Edits to a nanobody designed against ribosomal protein uL24

The target was large ribosomal subunit protein uL24 from the PVC group.

Target sequence: MQRARIRKDDVVCVISGTDKGKTGKVLQVMPTRGRAIVEGIRLLTKAQRKTQDNPQGGFAKKEASLSMSKLLLYCPEDKKGVRIRCVKEGQKQIRKCRRCGHAFDN

Starting nanobody, numbered sequentially rather than by an antibody scheme: QVQLQESGGGLVQAGGSLRLSCAASGTLGSLSLMGWYRQAPGKERELVASILNRRNIVYADSVKGRFTISRDNAKNTVYLQMNSLKPEDTAVYYCAVENLVGRRVSGGPDYWGQGTQVTVSS

The predicted pose of the binder on its target:
């Protein structure tokens, strides 16, 4: 298994499960747990708490976390989730698409 | 609904420059791929450049080093700076947007502009 190098604000594609094939932006990475929250992925319905600002409560959808092992970086050139390689240019590591060489860290 | 309005096209001599702008009205999703396509007479529409964010920019090989795409998220506007123009760049240029949030990977844009003519004379 290639080490996951997913960071906040990366665009990712889901490779397995109910959301397979969908894309979204990484909102949060939980490195210790190997999980991430991805915008628009694993939306679950949650009851909203009644407060002065929201006296009626109601229901809202909110993203649940998923394993980073289910995610690949989205490559806009290949228009799909791709595996990456890291290339050192100077003292900076650049994540590149293994298929087309697209650089994710301009 | 999203409506796209291109501007900045025109006639220019070879070696010259033009800057195209495309303003989107309405609400774009938080993750939208904005881009420019072009179609010359008798040819298929082809991608010129697309931008998701500063880290995810694509250019056609024929325009690399000459064209620069950028976007202003506050204005919902995408730009194409076209330098060192050649007669081969003559085409109708179309702005396009694809919404990516929670969507399956798609083969094409959701919204298109009406196009703006770019003509490069020799």
């Amino acid at each position: 298994m290639q080490r996951a190098r997913i960071r906040k604000d990366d665009v990712v594609c889901v490779i397995s499960g109910t959301d397979k094939g969908k894309t979204g932006k990484v909102l949060q990475v939980m490195p210790t747990r190997g999980r991430a929250i991805v915008e628009g992925i694993r939306l679950l319905t949650k009851a909203q708490r009644k407060t002065q600002d929201n006296p009626q409560g109601g229901f809202a959808k909110k993203e649940a976390s998923l394993s980073m092992s289910k995610l690949l970086l989205y490559c806009p050139e290949d228009k799909k989730g791709v595996r990456i390689r890291c290339v050192k240019e100077g003292q900076k590591q650049i994540r590149k698409c293994r298929r087309c060489g697209h650089a994710f860290d301009n | 609904q999203v409506q796209l309005q291109e501007s900045g096209g025109g006639l220019v001599q070879a070696g010259g420059s033009l800057r195209l702008s495309c303003a989107a009205s309405g609400t774009l999703g938080s993750l939208s791929l904005m881009g420019w396509y072009r179609q010359a007479p008798g040819k298929e529409r082809e991608l010129v450049a697309s931008i998701l964010n500063r880290r995810n920019i694509v250019y056609a090989d024929s325009v690399k080093g000459r064209f620069t795409i950028s976007r202003d998220n506050a204005k919902n506007t995408v730009y194409l700076q076209m330098n060192s123009l050649k007669p081969e760049d003559t085409a109708v240029y179309y702005c396009a947007v694809e919404n990516l949030v929670g969507r399956r990977v798609s083969g094409g844009p959701d919204y298109w502009g009406q196009g703006t003519q770019v003509t490069v004379s020799s």

Every structure and outcome described here was predicted by computation, and none was measured.

(1) V101L/R104Y, in CDR3, left predicted binding essentially unchanged. Neither this mutant nor the starting design could be placed reliably on the target, so there were no contacts to interpret. The starting design remained the baseline.

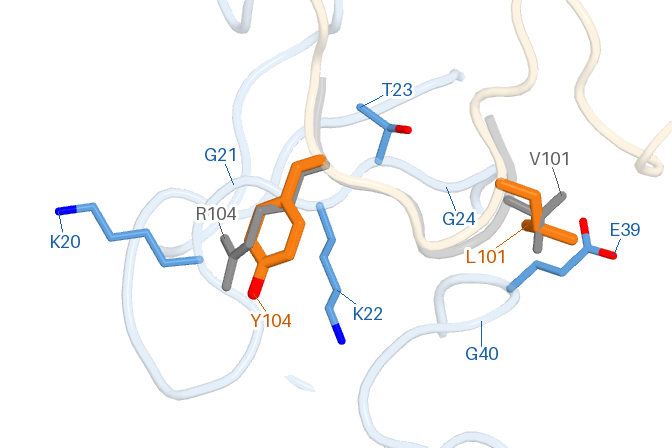
V101L/R104Y near target Lys20 to Gly24, Glu39 and Gly40, with old side chains in gray, new ones in orange and target residues in blue. Dashes in these pictures mark polar contacts in a single prediction; a bond that most other predictions lack is treated as absent in the text.

(2) R104G weakened the modelled interaction and was discarded. Glycine may have made CDR3 more flexible, but with the binding position still uncertain, no particular contact could account for the decline.

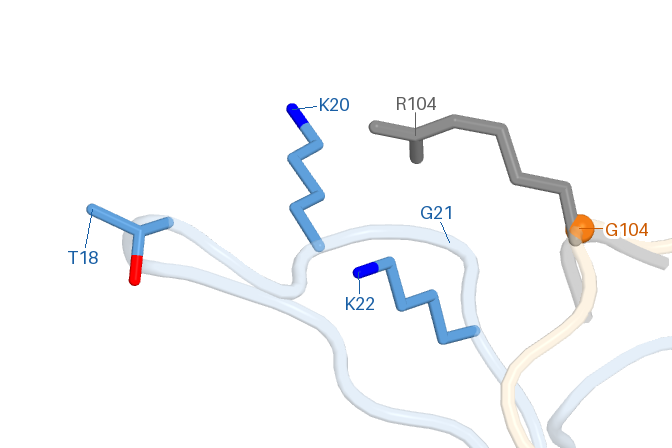
R104G near target Thr18, Lys20, Gly21 and Lys22.

(3) The CDR2 edit I57T was predicted to tighten binding and became the baseline. The previously unsettled nanobody now took up a defined position. Its smaller, more polar Thr57 only grazed target His102, however, which hardly explained the gain.

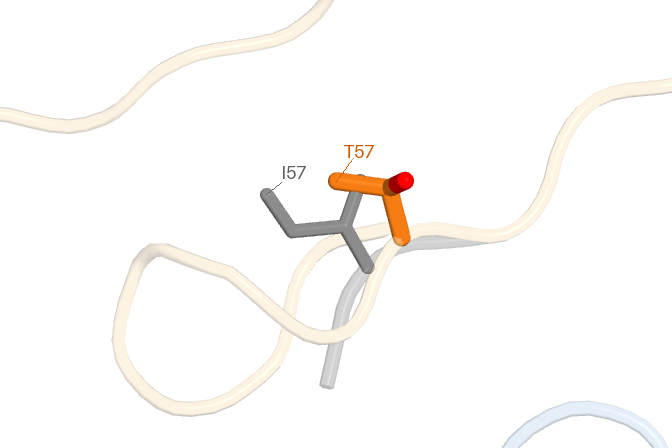
I57T, with no target residue close enough to be drawn.

(4) With V105P, in CDR3, the modelled interaction grew stronger, and the edit was kept. Binder Val105 had rested against target Tyr74 and shared a backbone hydrogen bond with target Gly21. Proline, which has no amide hydrogen, gave up that bond but lay against both Thr23 and Tyr74. The added contact and a stiffer loop probably outweighed the loss.

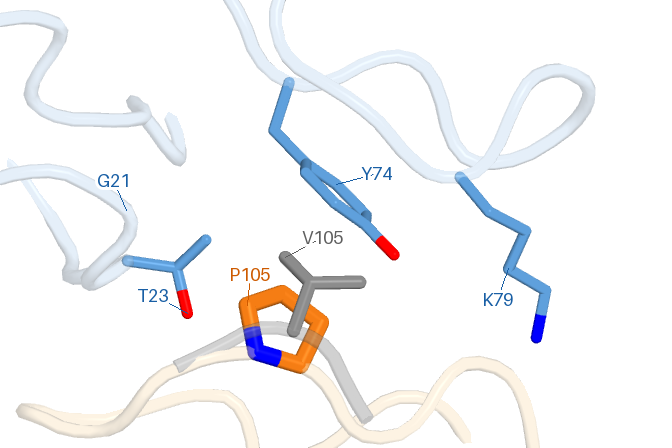
V105P beside target Gly21, Thr23, Tyr74 and Lys79.

(5) S30N/G102D was predicted to bind far more weakly and was dropped. In the baseline, CDR1 Ser30 hydrogen-bonded to target Glu39, and the backbone of CDR3 Gly102 paired with that of target Thr23. The mutant could no longer be placed with confidence. Aspartate may have crowded the backbone pairing or repelled Glu39, although the two edits were not separated.

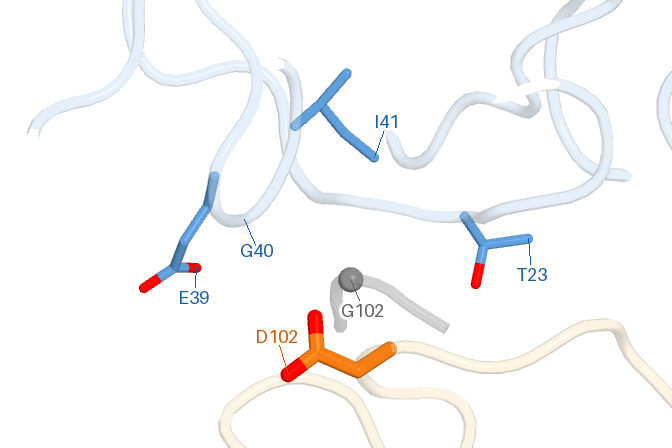
G102D near target Thr23, Glu39, Gly40 and Ile41.

(6) V58G, in CDR2, was expected to hurt badly and was not retained. Binder Val58 had sat against Pro76 and Glu77 in a target loop, and without its side chain no dependable binding position emerged. This small nonpolar contact therefore appeared to be an anchor, though glycine may also have loosened the binder's backbone.

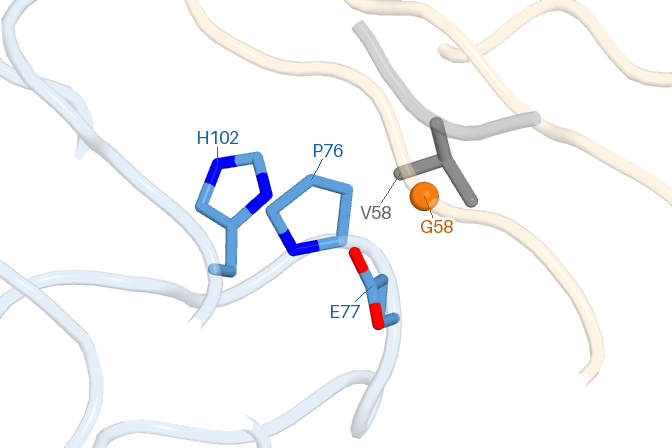
V58G beside target Pro76, Glu77 and His102.

(7) V101L, this time alone, strengthened the modelled interaction and was carried forward. Like the valine, binder Leu101 leaned on target Glu39. The new contacts arose elsewhere: binder Leu31 met target Gly24, while binder Asn56 reached target Pro76 and hydrogen-bonded to His102. The longer side chain may have reseated the whole nanobody, a benefit not seen when it accompanied R104Y in the starting design.

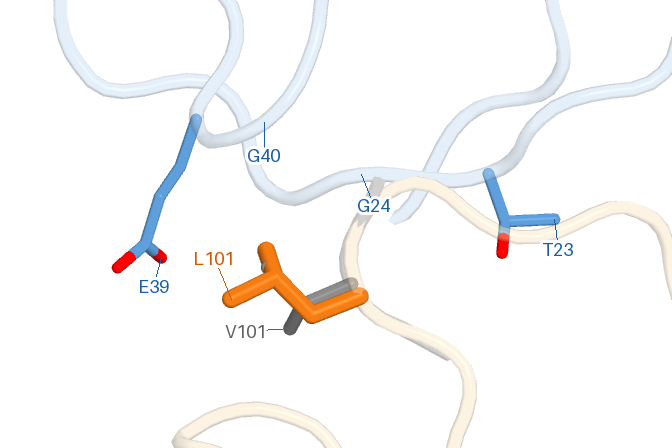
V101L beside target Thr23, Gly24, Glu39 and Gly40.

(8) Predicted binding became much weaker with S30P, so the baseline stood. Binder Pro30 only brushed target Glu39, to which the serine had been hydrogen-bonded. Proline has no donor to offer a carboxylate, and its ring may also have distorted CDR1.

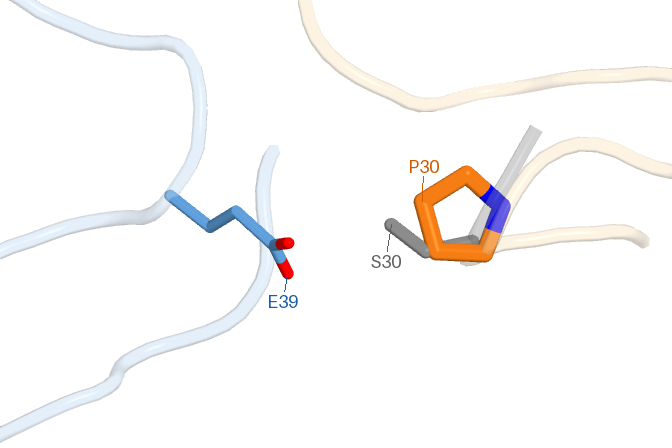
S30P beside target Glu39.

(9) S30N/L31I gave a weaker modelled interaction and was set aside. Binder Asn30 preserved the hydrogen bond to target Glu39 and lay against it, while Ile31 kept the leucine's contacts with target Val11 and Gly24 and added Lys25. In CDR2, Leu52 gained target Pro76, but Asn56 exchanged Pro76 and its His102 hydrogen bond for contact with Phe104. Reshaping CDR1 thus seemed to shift the binder at a cost to CDR2, though neither edit could be singled out.

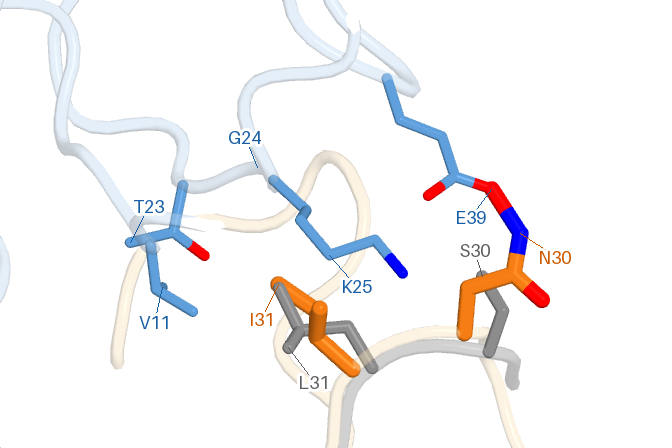
S30N/L31I beside target Val11, Thr23, Gly24, Lys25 and Glu39.

(10) S30V/L33F/L52V/G102F, spanning all three CDRs, was predicted to bind much more weakly and was abandoned. In the baseline, Ser30 had bonded to target Glu39, Leu33 had touched Pro76, Leu52 had covered Val11 and Tyr74, and Gly102 had paired with the Thr23 backbone. The mutant had no trustworthy placement. The lost hydroxyl, the shorter residue 52 or either bulky ring could have been responsible.

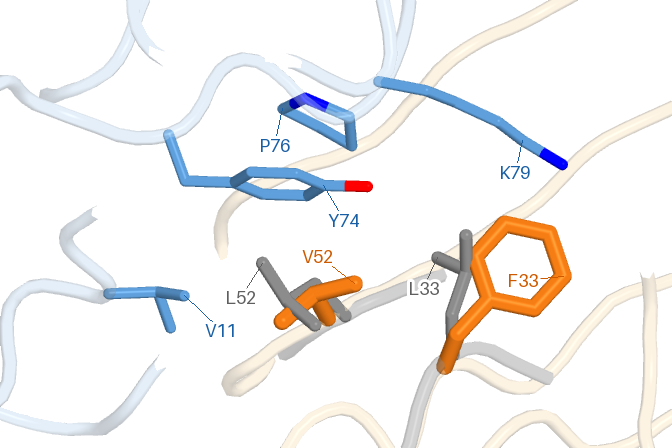
L33F and L52V near target Val11, Tyr74, Pro76 and Lys79.

(11) The modelled interaction weakened with N56Q/L101G/R103G/R104G, which was not kept. Binder Gln56 merely skimmed the surface where asparagine had met target Pro76 and bonded to His102. The glycines made only faint contact, losing the grip of Leu101 on target Glu39, the backbone bonds of Arg103 to Thr23, and the contacts of Arg104 with Lys20, Gly21 and Lys22. Binder Leu100, Gly102 and Pro105 also lost their hold on Thr23. An overly flexible CDR3 plausibly contributed, and removing the like charge of Arg104 from beside target Lys22 did not compensate.

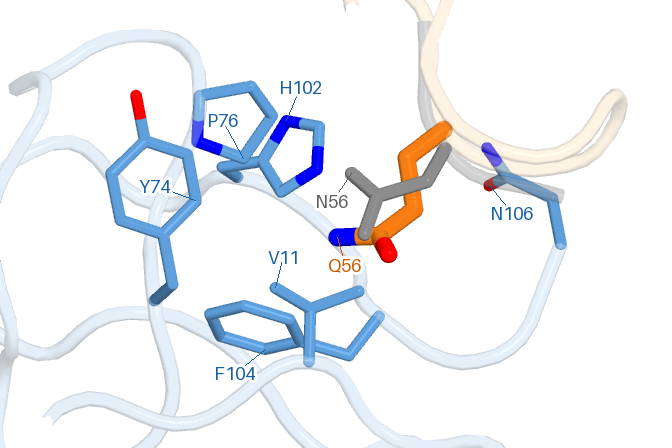
N56Q near target Val11, Tyr74, Pro76, His102, Phe104 and Asn106.

(12) S30Q was expected to hurt, and serine was retained. Binder Gln30 passed lightly by target Lys25 and Glu39 without the hydrogen bond, and binder Asn56 slipped off target Pro76. Glutamine can donate hydrogen bonds, but it was probably too long to do so here.

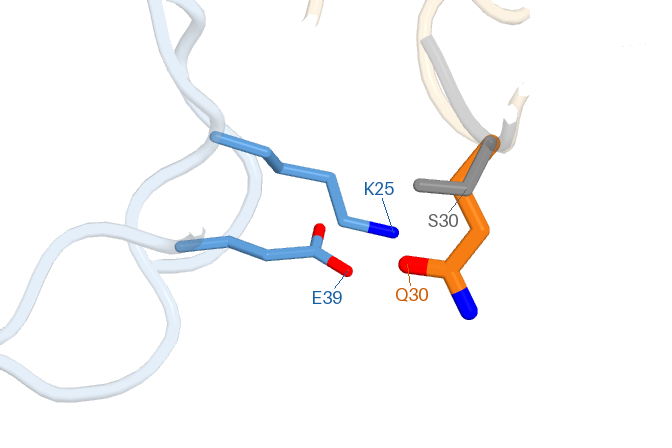
S30Q near target Lys25 and Glu39.

(13) L52F, in CDR2, was predicted to bind more weakly and was rejected. The ring kept the leucine's contacts with target Val11 and Tyr74 and added Pro76, while binder Leu31 gained target Lys25. However, binder Asn56 lost Pro76, and the salt bridge from binder Glu98 to target Lys79 broke. The extra bulk apparently won local contact by displacing other parts of the interface.

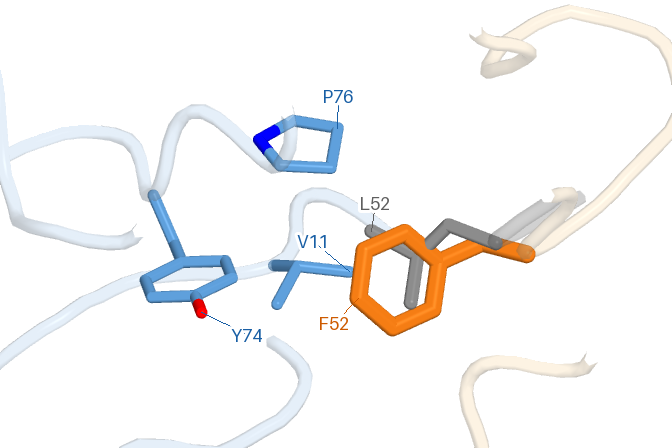
L52F beside target Val11, Tyr74 and Pro76.

(14) A much weaker modelled interaction followed V58F, leaving the baseline in place. Binder Phe58 still touched target Glu77 but no longer Pro76. Taken with the glycine mutant, this suggested that the site needed a side chain, but one compact enough to fit against both residues.

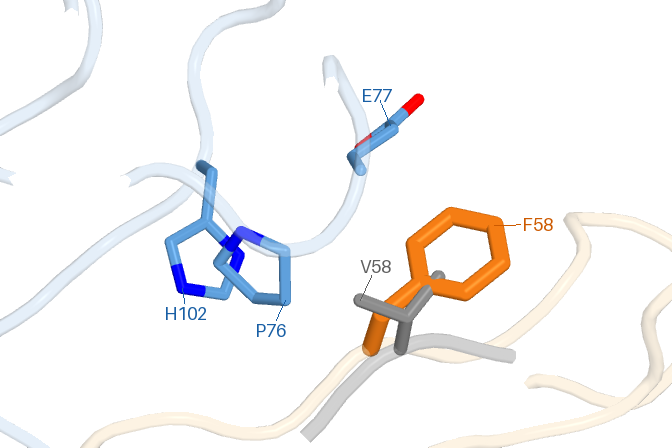
V58F beside target Pro76, Glu77 and His102.

(15) G107D/G108A, in CDR3, was expected to help and entered the baseline. Both binder positions had only marginal contact with target Lys79 before and after, so direct contacts did not explain the result. Aspartate may have offered some attraction to the lysine, or replacing the glycines may have steadied the loop.

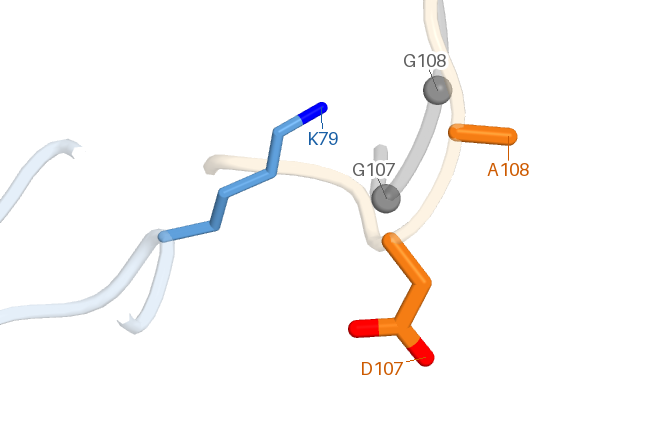
G107D/G108A near target Lys79.

(16) N53T, in CDR2, made no appreciable difference to predicted binding and was not adopted. Neither residue engaged the target consistently, which probably explained the tolerance. Binder Arg104 lost its contact with target Lys22 at no evident cost.

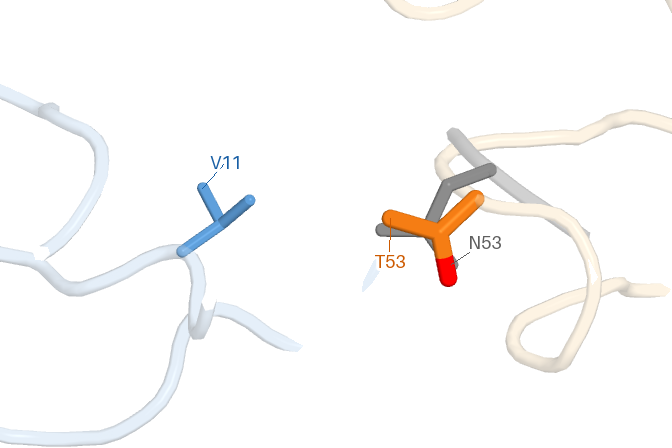
N53T near target Val11.

(17) S32T/T57Q/N99E/R104P was predicted to bind more tightly, and all four edits were kept. Binder positions 32 and 99 had no persistent target contact in either form, and Gln57 grazed target Asn106 as well as His102. Pro104 gave up the arginine's hydrogen bond to the target Lys20 backbone and its close fit on Gly21 and Lys22, touching that stretch only lightly. Meanwhile, binder Asn56 gained target Phe104 and binder Pro105 gained target Cys13. Adjacent prolines may have fixed CDR3 in a suitable shape, but no edit could be credited individually.

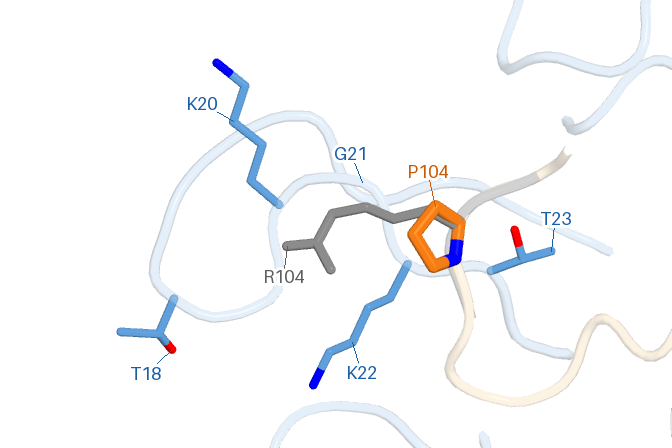
R104P near target Thr18 and Lys20 to Thr23.

(18) V58E weakened the modelled interaction and was discarded. Binder Glu58 lost the valine's contact with target Pro76 and brought a negative charge against target Glu77. New contacts from binder Leu31, Leu33 and Arg55 to target Lys25, Pro76 and Asp105, respectively, did not offset the likely repulsion and poorer fit.

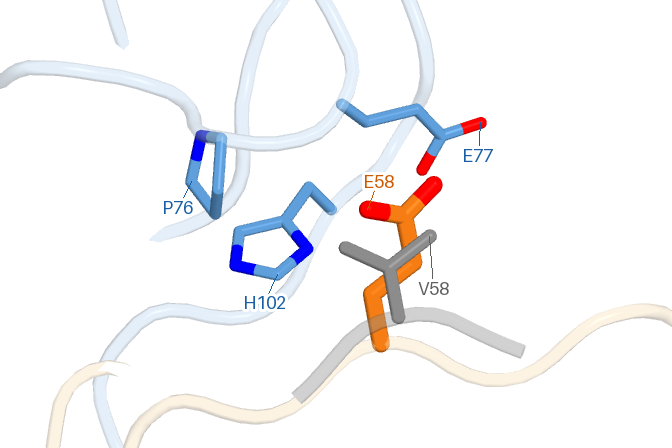
V58E beside target Pro76, Glu77 and His102.

The best design overall was mutant 17, which differed from the start by S32T/I57Q/N99E/V101L/R104P/V105P/G107D/G108A. It had a confidently modelled interface and was predicted to bind far more tightly than the starting nanobody.

Final sequence: QVQLQESGGGLVQAGGSLRLSCAASGTLGSLTLMGWYRQAPGKERELVASILNRRNQVYADSVKGRFTISRDNAKNTVYLQMNSLKPEDTAVYYCAVEELLGRPPSDAPDYWGQGTQVTVSS

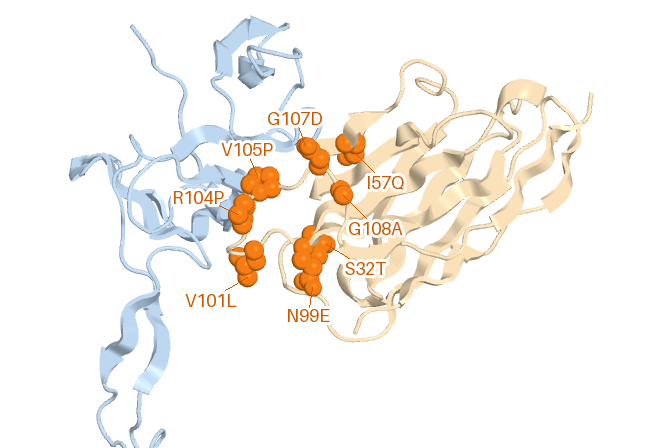
The whole final complex, with the target in pale blue, the binder in pale orange and side chains that differ from the start as orange spheres.

The predictions favored moderately sized nonpolar side chains against this target: binder Leu31 on target Val11 and Gly24, Leu52 on Val11 and Tyr74, Val58 on Pro76 and Glu77, Leu100 on Thr23 and Tyr74, Leu101 on Glu39, and Pro105 on Cys13 and Tyr74. Around these, they favored a short donor, Ser30, for target Glu39, an acidic Glu98 for target Lys79, and Asn56 bonded to target His102 and resting on Phe104. Backbone hydrogen bonds from binder Gly102 and Arg103 to target Thr23, and from binder Arg55 to target Asn106, completed the interface.

The predictions argued against proline or longer side chains at binder position 30, an aromatic ring at 52, and glycine, a large ring or a negative charge at 58. They also disfavored extra glycines in CDR3 and, less certainly because other edits were present, replacement of Gly102. Overall, they favored a firm CDR3 laid along target Thr23, with side chains sized to fit without dislodging the contacts of the other loops.